Interviewer: The target is a type II toxin-antitoxin system toxin of the RelE/ParE family, from unclassified Bacteroidota: MKRIIYDDNVLDYLDSLIDILFDKEYFSFYESSEKYVDGILDFVEENIFVKSKKVAPKYFNRYGKNLFYIFYKPNKRTTWFIFFQLKDNVYLIKYITNNHVSGSHIRGLKGNSLISL

The starting binder is a 121-residue nanobody: EVKLVESGGGLVQPGGSLRLSCAASGRISSMNLVGWYRQTPGKQRDLVAGIYRDGSLIYGDSVKGRFTISRDNTKNTVYLQMNSLKPEDTAVYYCAAKRVRGNSGRVNSYWGQGTQVTVSS

The two are predicted to dock like this:
Amino acid sequence: MKRIIYDDNVLDYLDSLIDILFDKEYFSFYESSEKYVDGILDFVEENIFVKSKKVAPKYFNRYGKNLFYIFYKPNKRTTWFIFFQLKDNVYLIKYITNNHVSGSHIRGLKGNSLISL
Amino acid sequence: EVKLVESGGGLVQPGGSLRLSCAASGRISSMNLVGWYRQTPGKQRDLVAGIYRDGSLIYGDSVKGRFTISRDNTKNTVYLQMNSLKPEDTAVYYCAAKRVRGNSGRVNSYWGQGTQVTVSS
Repeated sequence: MKRIIYDDNVLDYLDSLIDILFDKEYFSFYESSEKYVDGILDFVEENIFVKSKKVAPKYFNRYGKNLFYIFYKPNKRTTWFIFFQLKDNVYLIKYITNNHVSGSHIRGLKGNSLISL
Repeated sequence: EVKLVESGGGLVQPGGSLRLSCAASGRISSMNLVGWYRQTPGKQRDLVAGIYRDGSLIYGDSVKGRFTISRDNTKNTVYLQMNSLKPEDTAVYYCAAKRVRGNSGRVNSYWGQGTQVTVSS
């Protein structure tokens, strides 16, 4: 049976993100920030088994060997990238980032640009 | 990230009292459960007392009527008032915070370092 396991650092990041989004006033209500971040988690849970996975560029080997990734677009301006290892039907989530993080390594990911459609 | 630091443990005689404190670095009011667990050597951590997000309380059967959990959201602190202490209450007490995420109900748990409580003559 397929399973999803999250690295502790990823779960900690997602929880911290709720507070960051609310404290930076991206949302007027704390519950809205929770719902947004839960949307990332729900996307992974609902889609990672069925979406076409992409091989992560070598830069991302710093987060684990043989990484794949999928992407999630909650809106037109934001793309989340979810990096994972896959072994024996276990999807181990190692790293999550988005297109607003600076760096050529992020800009080069598939799904980051509308032009790549 | 939520970071939890316990204090207030120590040595006390049977029938005595202690008050444990847990200072948190994150919003504990947003957690689905905050509270206290205890562990004796060789055994699993057992729930002692907890506060759900809606404010409802839960206690382990062995501590009902003797222990009182409370929370101060302005100080981001959880307290455990332990009265009528017994030797059986001797354990390491851990502050814990649990967050349930998403439709799948995934749980992320945060733990403090623990504080020793010893009830002995």

Where do they meet?

Designer: On a mostly helical face of the toxin, where acidic residues such as D15, D19, E34 and E45 lie among hydrophobic ones such as L11, I18 and L41. The nanobody uses mainly CDR3, with help from CDR1, CDR2 and its N-terminus. Numbering runs sequentially along each chain, without an antibody scheme. Both the structures and the binding outcomes are predictions, not measurements.

Interviewer: Does the nanobody mutation N103V improve binding, or is it a liability?

Designer: It's a predicted liability relative to the parent, meaning the best design so far. N103 in CDR3 rests against target D42 and hydrogen-bonds to it through the backbone. With valine, no reliable binding pose emerges. A branched, nonpolar side chain may suit this loop position poorly.

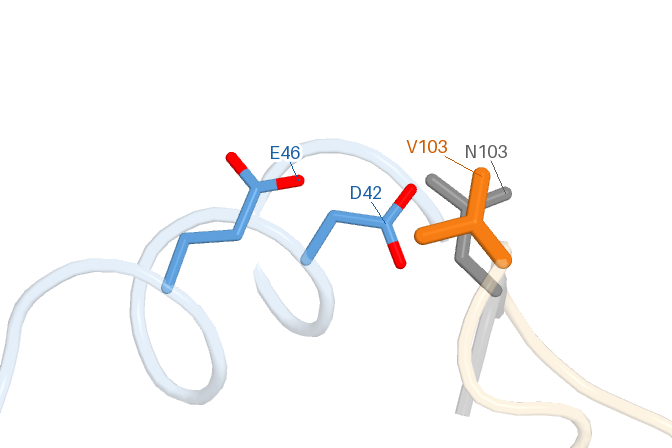
N103V beside target D42 and E46, with the old side chain gray, the new one orange and target residues blue. Here and below, any dashes link polar atoms that lie close in one sampled model; the text counts only contacts that most of the models share.

Interviewer: Can R99W be regarded as beneficial for engaging the target?

Designer: No, it is predicted to be highly detrimental. R99 in CDR3 lies against target D15 and forms a salt bridge with it. Tryptophan removes the charge and adds a bulky ring, either of which could explain why the complex becomes uncertain.

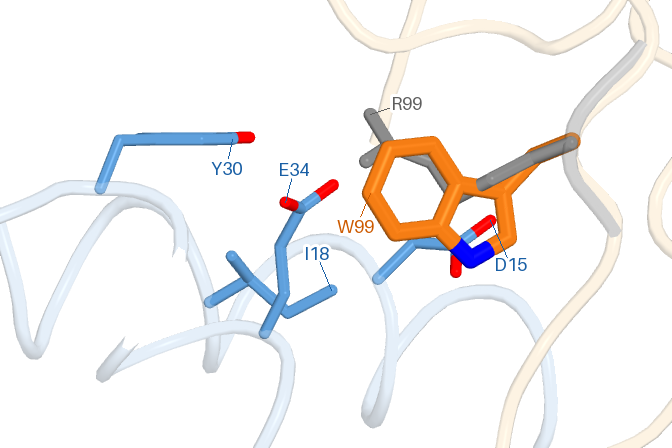
R99W laid onto the parent's pose, with target D15, I18, Y30 and E34.

Interviewer: What is the net effect of giving the parent R53K?

Designer: A net loss in predicted binding. R53 in CDR2 forms a salt bridge with target E34, and the lysine design cannot be placed with confidence. Since the charge is kept, arginine's reach or its broad guanidinium group probably matters.

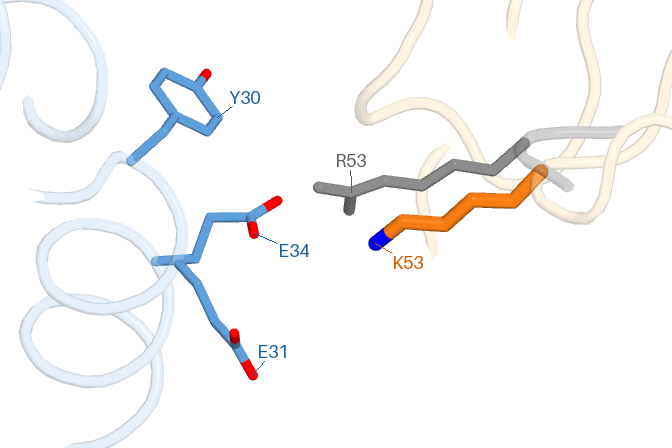
R53K near target Y30, E31 and E34.

Interviewer: Does R99K help binding or hurt it?

Designer: It is expected to hurt badly. Lysine could in principle replace the salt bridge to target D15, yet no convincing complex results. Positive charge alone appears insufficient, perhaps because arginine can donate hydrogen bonds over a wider area.

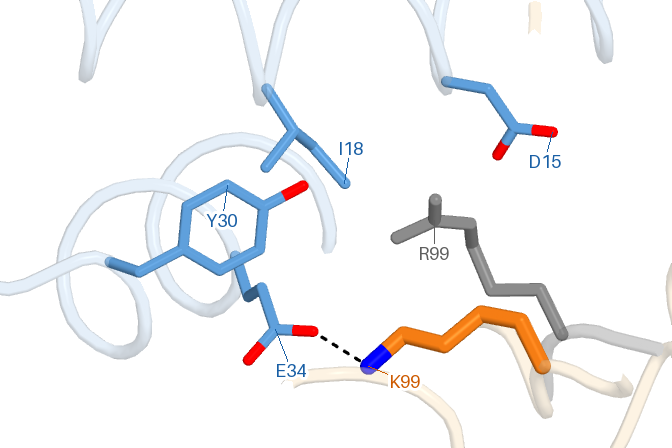
R99K among target D15, I18, Y30 and E34.

Interviewer: Is N103I beneficial?

Designer: No, it is modelled as detrimental. Asparagine sits against target D42, whereas isoleucine leaves the docking unresolved. Like valine, it is nonpolar and branches next to the backbone, so both may disturb the loop or sit poorly beside a carboxylate.

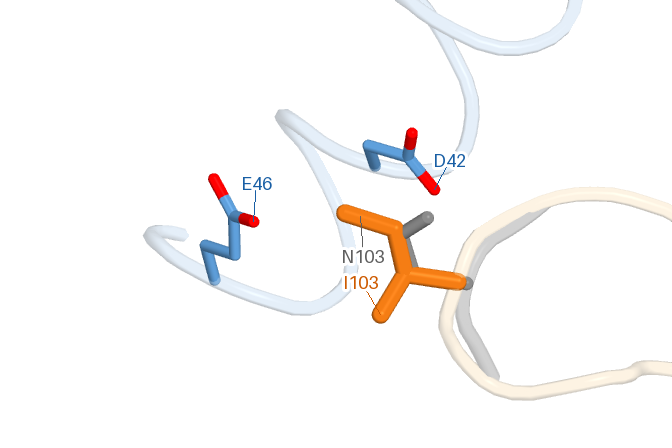
N103I beside target D42 and E46.

Interviewer: What is the net effect of R53I?

Designer: A large predicted loss. Isoleucine cannot form the salt bridge to target E34, and the design has no dependable pose. The smaller penalty for lysine suggests that charge supplies part of what this position needs and arginine's shape the rest.

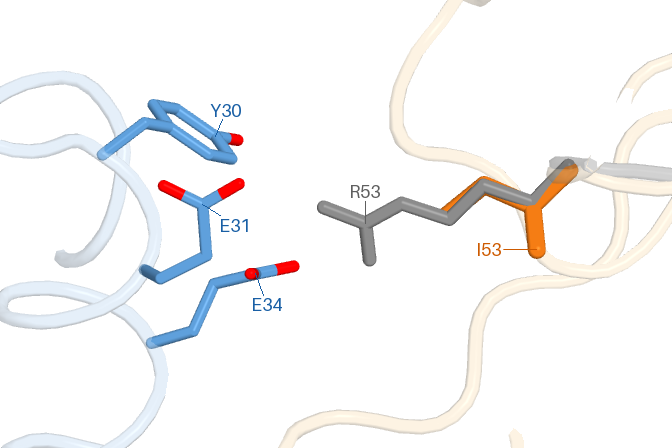
R53I laid onto the parent's pose, with target Y30, E31 and E34.

Interviewer: Is Y110V an improvement or a liability?

Designer: Neither; it's predicted to be neutral. Y110 in CDR3 hydrogen-bonds to target D15, while valine makes no lasting contact. Binder R99 gains packing against target I18, which may compensate. The starting design remains the parent.

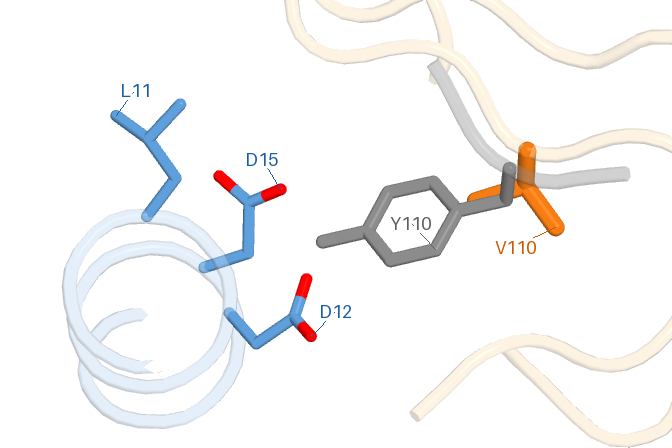
Y110V near target L11, D12 and D15.

Interviewer: Can N108I be regarded as beneficial?

Designer: Yes, predicted binding improves, and this design becomes the parent. N108 in CDR3 touches target L11 and hydrogen-bonds to D15. Isoleucine gives up that bond and packs against both residues. A nonpolar partner for the leucine seems worth more than a hydrogen bond that competes with water.

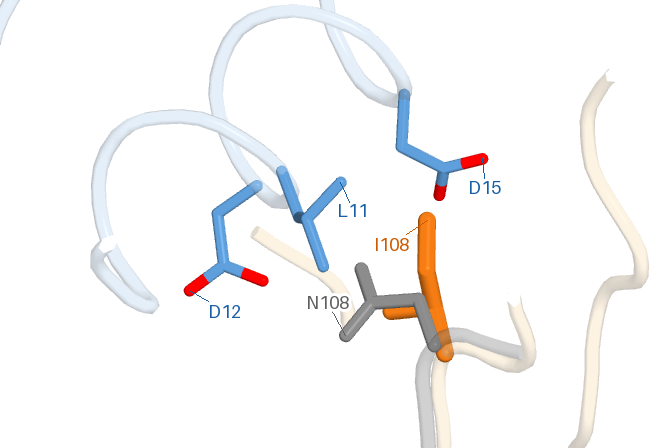
N108I beside target L11, D12 and D15.

Interviewer: What is the net effect of R99Y on this new parent?

Designer: A large loss in computed binding. Here R99 packs against target D15, forms salt bridges with D15 and D19, and hydrogen-bonds to Y30. Tyrosine yields no trustworthy pose. Its hydroxyl can hydrogen-bond, but presumably cannot replace a charged group serving several partners.

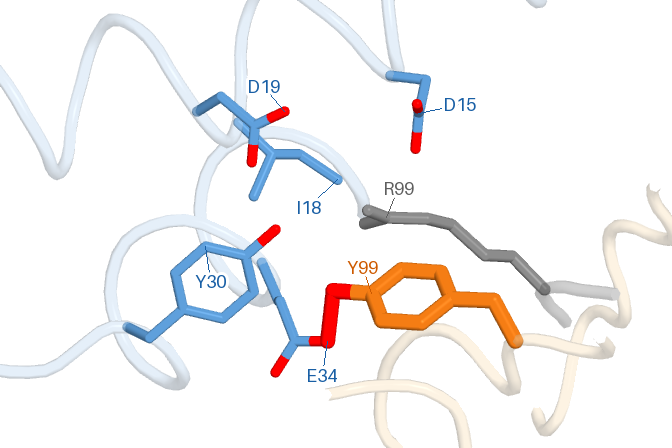
R99Y among target D15, I18, D19, Y30 and E34.

Interviewer: Does G102Y improve binding, or is it a liability?

Designer: It's a severe liability in the prediction. The backbone of G102 in CDR3 hydrogen-bonds to target D38, and with tyrosine the binding arrangement is unclear. There may be no room for a ring, or the loop may need backbone angles that favor glycine.

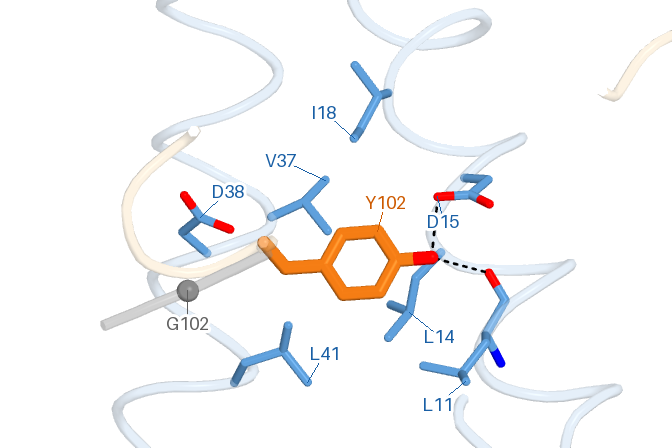
G102Y with target L11, L14, D15, I18, V37, D38 and L41.

Interviewer: Does R106D benefit engagement of the target?

Designer: No, it is expected to be very detrimental. R106 in CDR3 hydrogen-bonds to the backbone of target I4, lies against Y6 and L41, and pairs with E45. The aspartate design finds no settled position, probably because it is too short for those contacts and brings negative charge toward E45.

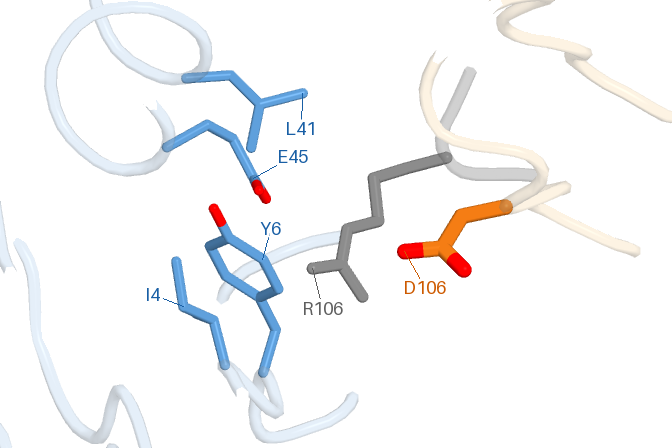
R106D laid onto the parent's pose, with target I4, Y6, L41 and E45.

Interviewer: What happens to binding when the parent takes R27N?

Designer: Predicted binding falls sharply. R27 in CDR1 forms salt bridges with target D19 and D23 and rests against F22 and Y30. With asparagine, the complex is no longer well defined. A short, neutral side chain likely sacrifices both charge pairing and aromatic packing.

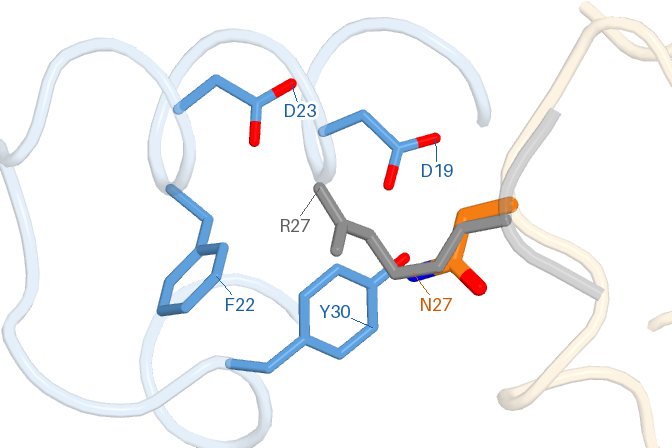
R27N laid onto the parent's pose, with target D19, F22, D23 and Y30.

Interviewer: Does R101F improve binding, or is it a liability?

Designer: It greatly improves predicted binding, making N108I/R101F the parent. R101 in CDR3 touches target I18 and forms salt bridges with E34 and D38. Phenylalanine instead nestles against target L11, L14, D15 and L41, and covering those leucines plausibly drives the gain.

Other contacts shift too. Binder R99 picks up target I18 and E34, two former partners of R101, and the backbone of framework E1 gains a hydrogen bond to target D12. Binder N103 loses its packing and backbone bond with target D42, and binder R106 leaves target L41.

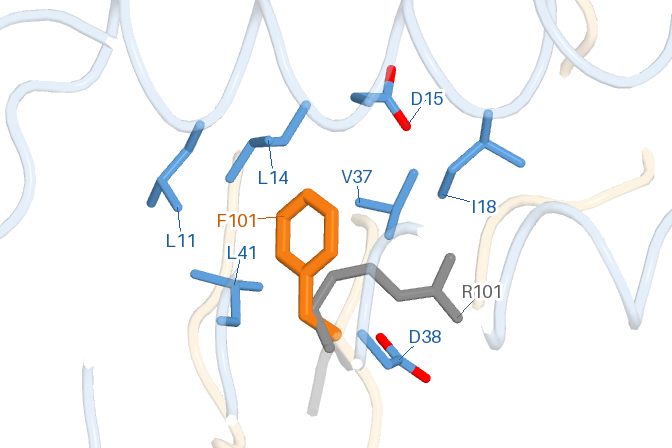
R101F among target L11, L14, D15, I18, V37, D38 and L41.

Interviewer: Can F101M be regarded as beneficial?

Designer: No, it is modelled as inconsequential, so phenylalanine stays. Methionine touches the same target residues, L11, L14, D15 and L41, while binder N103 recovers its packing and backbone bond with target D42. The patch appears to need hydrophobic bulk, but not necessarily a ring.

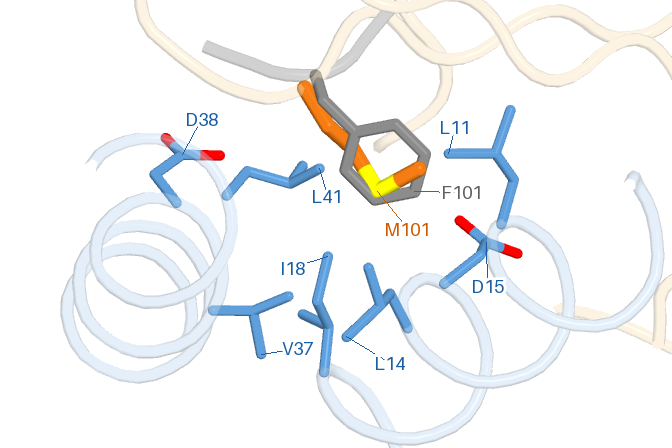
F101M among target L11, L14, D15, I18, V37, D38 and L41.

Interviewer: What is the net effect of Y110K?

Designer: A net loss in expected binding. In this parent, Y110 packs against and hydrogen-bonds to both target D12 and D15. Lysine forms salt bridges with them instead, and binder E1 loses its backbone bond to D12. Binder N103 regains its earlier contacts with target D42, as does R106 with target L41. Apparently these gains do not repay the loss of tyrosine's fit and the E1 bond.

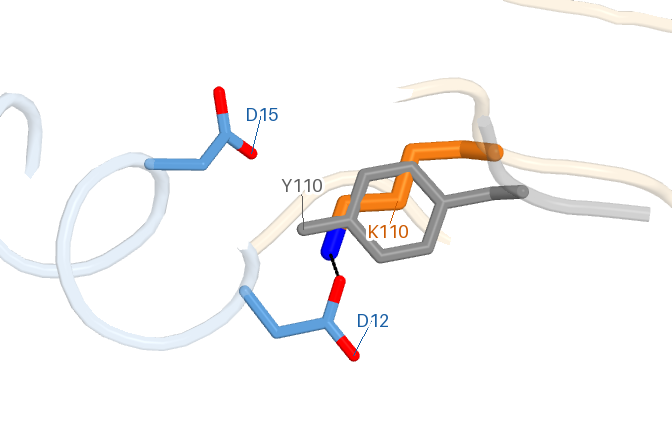
Y110K beside target D12 and D15.

Interviewer: Does F101Y help binding or hurt it?

Designer: It is predicted to hurt severely. Phenylalanine contacts target L11, L14, D15 and L41, yet one added hydroxyl leaves no credible pose. Given that methionine is tolerated, the likely problem is crowding by the hydroxyl or the cost of burying it among leucines.

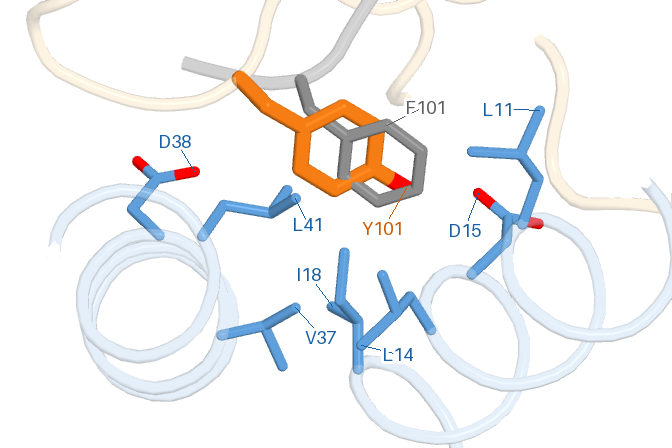
F101Y among target L11, L14, D15, I18, V37, D38 and L41.

Interviewer: Is I108L beneficial?

Designer: No, computed binding is about the same, and isoleucine stays. Leucine keeps contact with target L11 and D15 but not D8, and binder Y110 stops packing against target D12. Meanwhile, binder N103 and R106 recover their earlier contacts with target D42 and L41, respectively. Either aliphatic shape seems adequate.

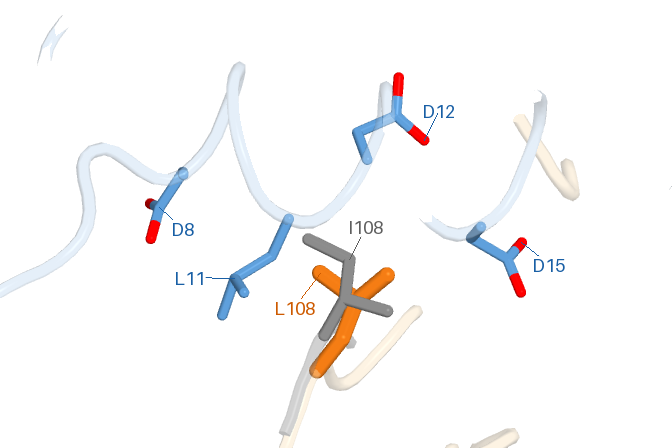
I108L near target D8, L11, D12 and D15.

Interviewer: Which design is best overall?

Designer: R101F/N108I, which is predicted to bind far better than the start, with moderate confidence in its modelled interface. Its sequence is: EVKLVESGGGLVQPGGSLRLSCAASGRISSMNLVGWYRQTPGKQRDLVAGIYRDGSLIYGDSVKGRFTISRDNTKNTVYLQMNSLKPEDTAVYYCAAKRVFGNSGRVISYWGQGTQVTVSS

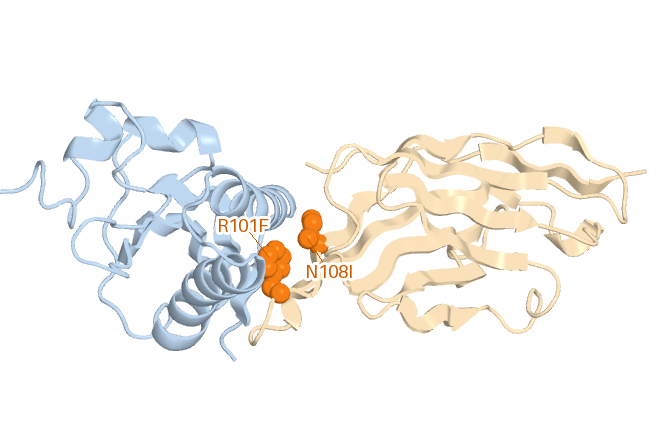
The whole complex, with the target pale blue, the binder pale orange and the R101F/N108I side chains as orange spheres.

Interviewer: So what does this target want from a binder?

Designer: The predictions favor nonpolar side chains on the toxin's leucines, with arginines engaging the acids around them. Binder position 101 suits phenylalanine or methionine against target L11, L14 and L41, and position 108 suits isoleucine or leucine against target L11 and D15.

They also favor keeping four binder arginines: R27 for target D19 and D23, R53 for target E34, R99 for target D15 and E34, and R106 for target E45 and the I4 backbone. Binder G102 and N103 are best retained opposite target D38 and D42. Tyrosine suits position 110, although valine is neutral in the starting design.

The changes to avoid are tyrosine at binder 101 or 102, valine or isoleucine at 103, aromatic rings at 99, loss of charge at 27 or 53, and an acid at 106. Even on this acidic surface, positive charge alone is a poor guide: lysine lowers predicted binding at 53, 99 and 110, and position 101 does much better with phenylalanine than with an arginine making salt bridges.